# Tuning a minibinder against the J domain of DNAJC25

Our target is the J domain of human DnaJ homolog subfamily C member 25. The site we are looking at is mostly helical, with hydrophobic side chains lying beside acidic ones.

Here is the target: DCYEVLGVSRSAGKAEIARAYRQLARRYHPDRYRPQPGDEGPGRTPQSAEEAFLLVATAYETLKDEETRKDYDYML

And here is our starting design, a 70-residue minibinder: SMDERIDRLVAFLARIARRIQKAQGRPFSDAEKEVILRYMLTHFLKKHGAPPVSEEKYRSLFRQLVRGSQ

This is the structural model for those sequences.
Amino acid sequence: DCYEVLGVSRSAGKAEIARAYRQLARRYHPDRYRPQPGDEGPGRTPQSAEEAFLLVATAYETLKDEETRKDYDYML
Amino acid sequence: SMDERIDRLVAFLARIARRIQKAQGRPFSDAEKEVILRYMLTHFLKKHGAPPVSEEKYRSLFRQLVRGSQ
Repeated sequence: DCYEVLGVSRSAGKAEIARAYRQLARRYHPDRYRPQPGDEGPGRTPQSAEEAFLLVATAYETLKDEETRKDYDYML
Repeated sequence: SMDERIDRLVAFLARIARRIQKAQGRPFSDAEKEVILRYMLTHFLKKHGAPPVSEEKYRSLFRQLVRGSQ
């Protein structure tokens, strides 16, 4: 789910969610051309990094706004 | 019903996709929409203990996402 995508708890506040997003978005951004040693996760290939970035962006957009987060939590 | 819950999920995803597309200034490709739908739908079904949808149902849901995210 979106909380798992960002690696935050379901009780995470807006600041924690934004921080997690920024860290993950930087790691998986499509313009990244310099993989770091030990960077072996699902975002390593261009396709995998693009997919990870997309999911991270979707999760953040879902959780960053209280109204959409409330809708998401209720639907879930 | 589970079908109604799935339809609500897809409508929600279309709303989210519209917001991201507006912010980035370009639409998602069909491939990008498939990544979003496959991940979110698969996780949602697993969480609720529901079986995978048929390929026919999946394609209907994908068309719904495409239409709703325009």

Every structure and outcome you will meet comes from computation, and none has been measured.

At the outset, the binder's first helix sets F12 against target T62, D71, Y72 and M75, while its R15 and R19 form salt bridges with target D71 and E61. The second helix covers target L54, L55 and L76. We build each variant on the best design so far, the reference, and judge it against that design.

## R19Y and I36F

With R19Y in the first helix and I36F in the second, predicted binding is far weaker. In the reference, R19 pairs with target E61 and I36 rests on target L54. The variant cannot be placed reliably, so we have no new contacts to inspect. Lost charge or crowding by the rings could be responsible.

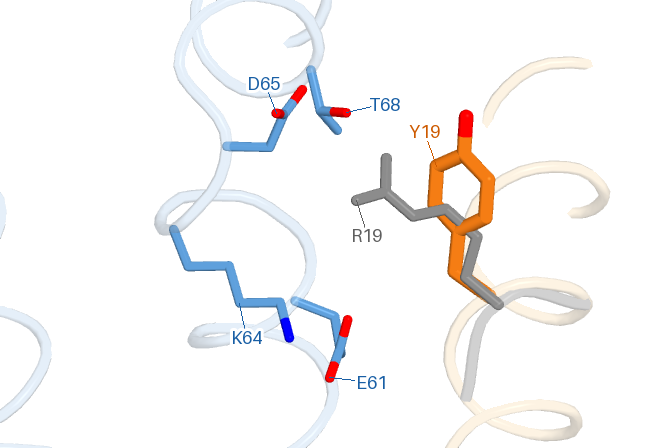
R19Y beside target E61, K64, D65 and T68, with the old side chain gray, the new one orange and target residues blue. Dashes in these pictures mark polar contacts in a single prediction; the discussion ignores those that don't recur across predictions.

## Q24F and Y58F

Pairing Q24F in the first helix with Y58F in the third gives a poorer predicted binder. Q24 has no steady partner, whereas F24 reaches target R34, P35 and F53. Binder position 58 stays out of the interface. Elsewhere, the binder loses its salt bridge to target E61, and its V35 and I36 lose contact with target L55 and L54, respectively. Those losses may outweigh the new packing.

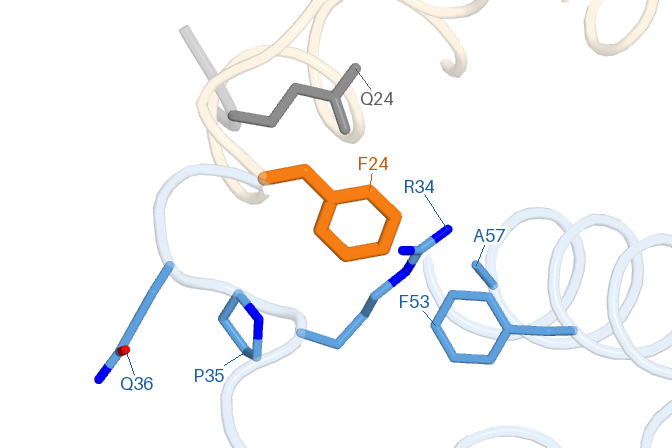
Q24F with target R34, P35, Q36, F53 and A57.

## I20V and Q24F

Now combine Q24F with I20V, one helical turn away, and predicted binding is essentially unchanged. The smaller valine trades target T58 for A57 and still meets E61, while F24 lies against target F53 and A57. However, binder R19 loses its salt bridge and binder M40 leaves target C2. Gains and losses seem to cancel, so we keep the starting design.

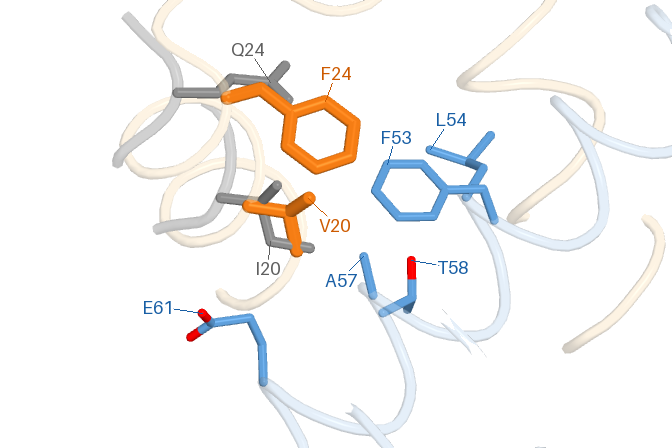
I20V and Q24F with target F53, L54, A57, T58 and E61.

## F12N, R19K and Y39Q

Together, F12N, R19K and Y39Q are predicted to destabilize the complex severely. No trustworthy arrangement emerges, so we reason from what is removed. Binder F12 sits in the patch around target Y72 and M75, and binder Y39 covers target V5 and L55. Smaller polar amides probably replace that packing poorly, and lysine may alter the pairing with target E61, but we cannot separate these effects.

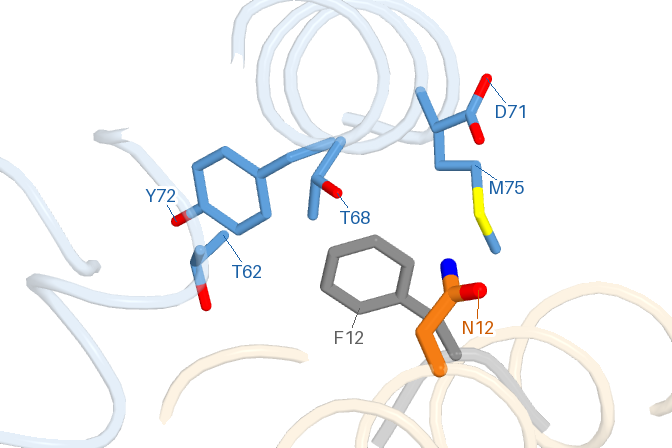
F12N with target T62, T68, D71, Y72 and M75.

## R8F, R15K and V35F

The modelled interface deteriorates with R8F, R15K and V35F. In the first helix, position 8 only grazes target M75 before and after, and K15 keeps the salt bridge to target D71. In the second, F35 retains target E51 and L55 but loses L54. Binder R19 also abandons target E61 for a hydrogen bond to T68. Perhaps the ring at 35 is too bulky and shifts how the binder sits.

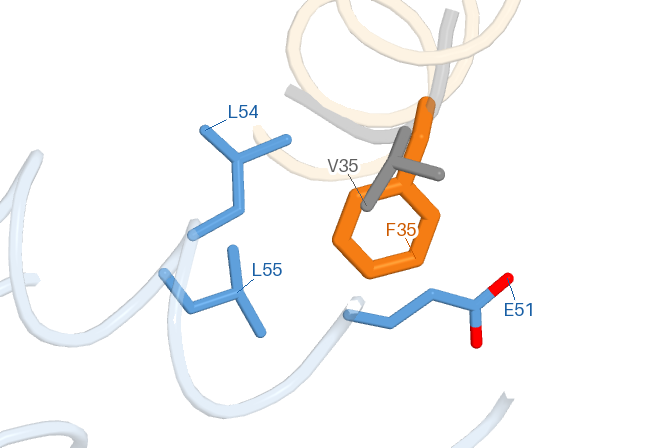
V35F with target E51, L54 and L55.

## L9F and R19K

Two first-helix mutations, L9F and R19K, give a better predicted binder. Where L9 meets only target M75, the larger F9 also reaches Y72, and aromatic rings generally suit both neighbors. K19 still leans on target E61, though without arginine's salt bridge, and binder H48 gains a hydrogen bond to the backbone of target M75. We cannot credit either mutation alone, and both go into the new reference.

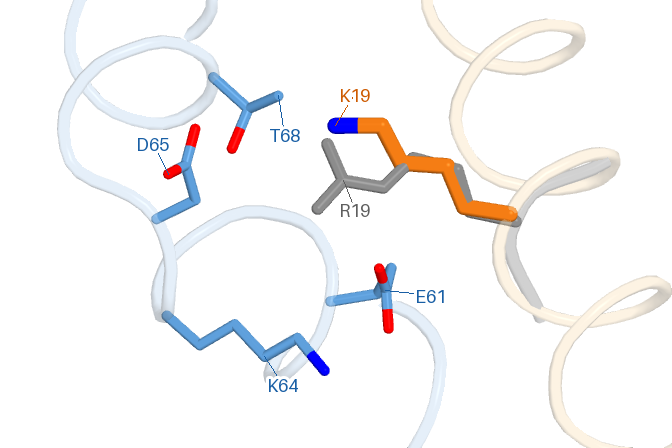
R19K with target E61, K64, D65 and T68.

## Y39W and K47Q

Moving to the second helix, Y39W with K47Q makes predicted binding weaker. Tryptophan keeps tyrosine's contacts with target V5 and L55, adds D1 and hydrogen bonds to T45. Glutamine removes a positive charge near target R10 but loosens the contact with L76. Much of that sounds attractive, yet binder V35 loses target L55 and binder F9 loses target Y72. The added contacts may come at the expense of existing packing.

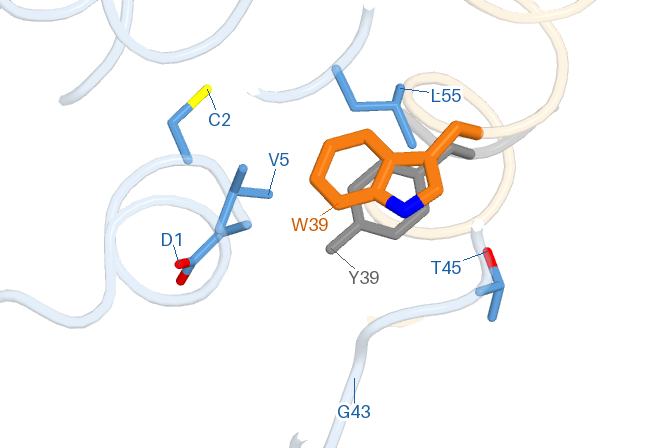
Y39W with target D1, C2, V5, G43, T45 and L55.

## I20V and Q24F alongside F9 and K19

We return to I20V and Q24F, and this time the modelled interface improves. Again V20 exchanges target T58 for A57, and F24 brings a previously idle position against target F53 and A57, although binder F9 slips off target Y72.

Why the different result? Earlier, this pair cost the binder its R19 salt bridge and its M40 contact. Now there is no such bridge to lose and M40 keeps its partner, so the new packing plausibly comes more cheaply. Both mutations join the reference.

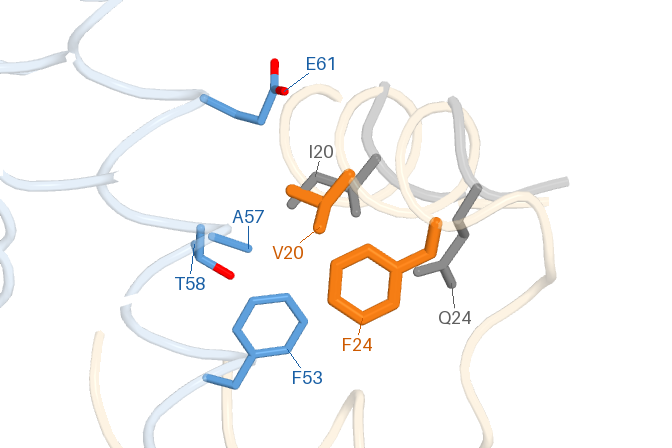
I20V and Q24F with target F53, A57, T58 and E61.

## R15K and Y58F

R15K and Y58F are predicted to destabilize the complex slightly. Lysine preserves the salt bridge to target D71, and position 58 still has no lasting target partner. Binder Y39 and T42 pick up target R44, while binder H43 and F44 let go of target L76. That may account for the small decline, though neither mutation's own contacts explain it.

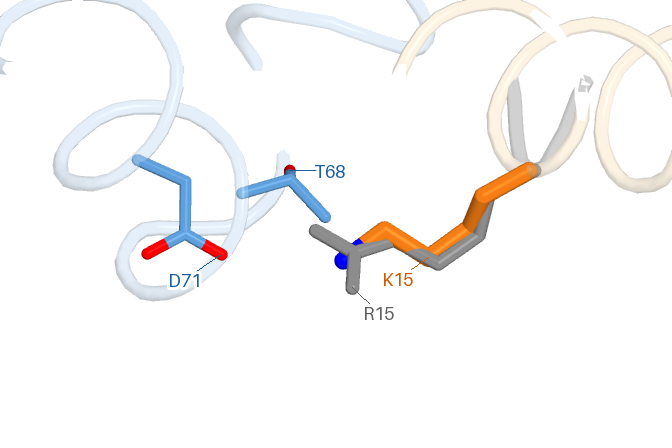
R15K with target T68 and D71.

## Y39A, H43A and Y58F

The variant carrying Y39A, H43A and Y58F is a poorer predicted binder. In the current reference, Y39 touches target V5 and L55 and hydrogen bonds to the backbone of D1; alanine keeps only L55. A turn along, H43 spans target D1 and L76, whereas A43 merely brushes D1. Position 58 remains uninvolved. Trimming both neighbors may leave this edge of the site too thinly covered.

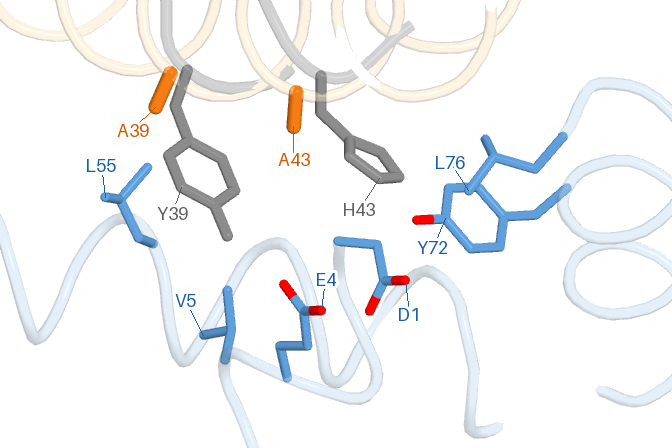
Y39A and H43A with target D1, E4, V5, L55, Y72 and L76.

## K47A and Y58F

Predicted binding holds about level with K47A and Y58F. Alanine removes the charge near target R10 but gives up most of lysine's contact with target L76, so relief from repulsion may offset lost packing. F58 again makes no steady contact, and the reference stays.

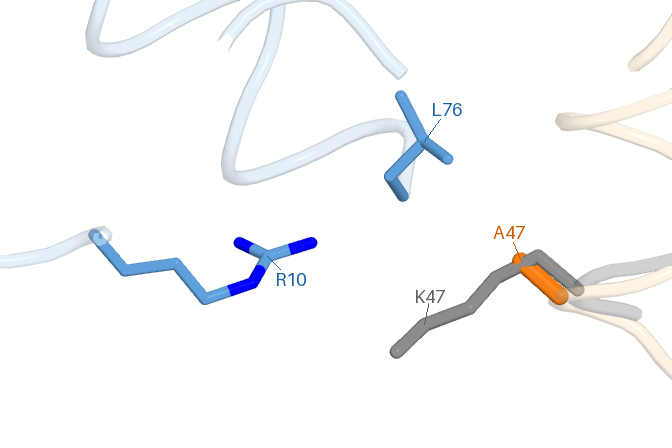
K47A with target R10 and L76.

## H43A and K47A

Putting H43A and K47A together leaves the modelled interface about as good as before. A43 loses target L76 and only skims D1, while A47 still meets target L76 without the charge near R10. Binder F9, F24 and F44 gain contacts with target Y72, L54 and M75, respectively, which may compensate. Neither long side chain appears essential here, but we carry neither mutation forward.

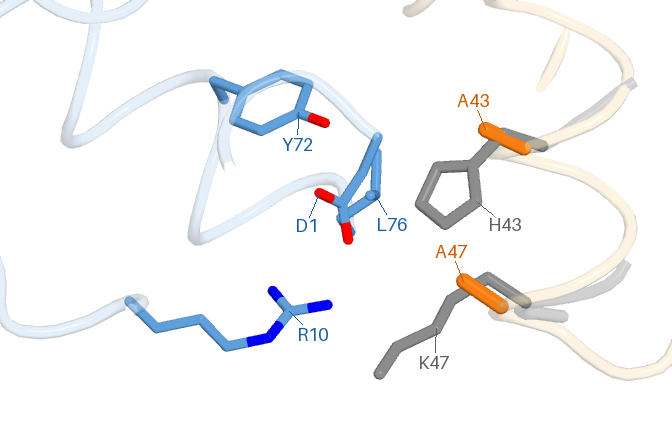
H43A and K47A with target D1, R10, Y72 and L76.

## F12H, Y39N and H43E

With F12H, Y39N and H43E, the modelled interface deteriorates sharply, and no dependable bound structure remains. Histidine is more polar than the phenylalanine facing target Y72 and M75. Asparagine lacks tyrosine's reach toward target V5, and glutamate puts a negative charge where H43 meets acidic target D1. Any of these could contribute.

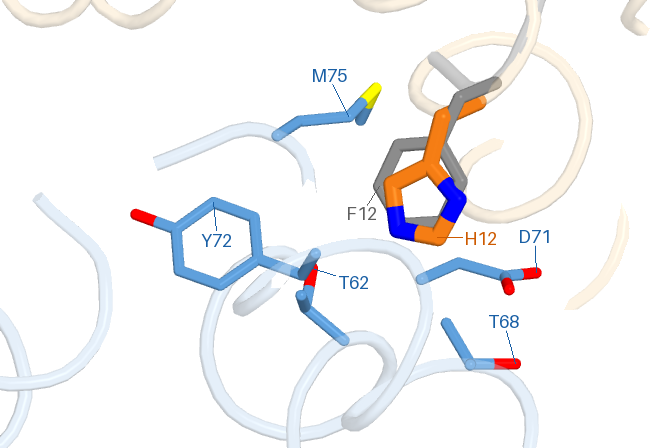
F12H with target T62, T68, D71, Y72 and M75.

## R5A, F28L and Y39A

R5A, F28L and Y39A make predicted binding slightly stronger. Position 5, in the first helix, has no steady target contact either way. In the loop, L28 retains little of phenylalanine's contact with target L54, but binder F24 now reaches that leucine. A39 again keeps target L55 while losing V5 and the hydrogen bond to D1.

The contacts do not clearly explain this small gain. They do show that the tyrosine is dispensable in this setting, where binder H43 remains. All three mutations are kept.

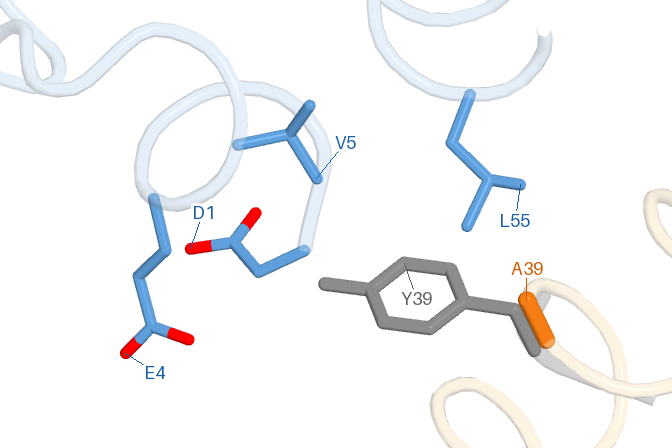
Y39A with target D1, E4, V5 and L55.

## R5A, L9F, R19K, I20V, Q24F, F28L and Y39A together

That last variant is our best overall, a far better predicted binder than the start, with a confidently modelled interface.

Here is its sequence: SMDEAIDRFVAFLARIARKVQKAFGRPLSDAEKEVILRAMLTHFLKKHGAPPVSEEKYRSLFRQLVRGSQ

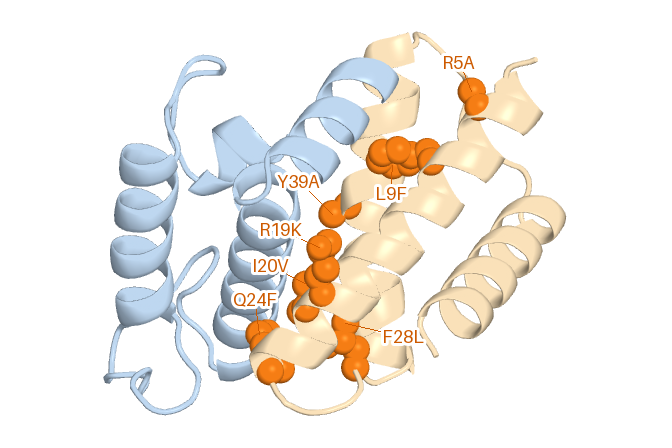
The whole final complex, with the target pale blue, the binder pale orange and side chains that differ from the start as orange spheres.

So what does this target want? The predictions favor a first helix with aromatic side chains toward both ends: F9 on target M75, F12 in the patch around target Y72, and F24 on target F53, L54 and A57. Between them, binder I16, K19 and a compact V20 surround target E61, and a positive side chain at 15 pairs with target D71.

On the second helix, they favor modest aliphatic residues at 35 and 36 over target L54 and L55. Binder M40 meets target C2, and binder F44 and H48 cover target L76. Binder positions 39, 43 and 47 each accept alanine in some combinations.

They argue against polar replacements for binder F12, bulky rings at 19, 35 or 36, tryptophan at 39, and trimming 39 and 43 together. Each of those warnings comes from mutations made in groups, so treat it as provisional, and remember that the same mutations can fare differently once their neighbors change.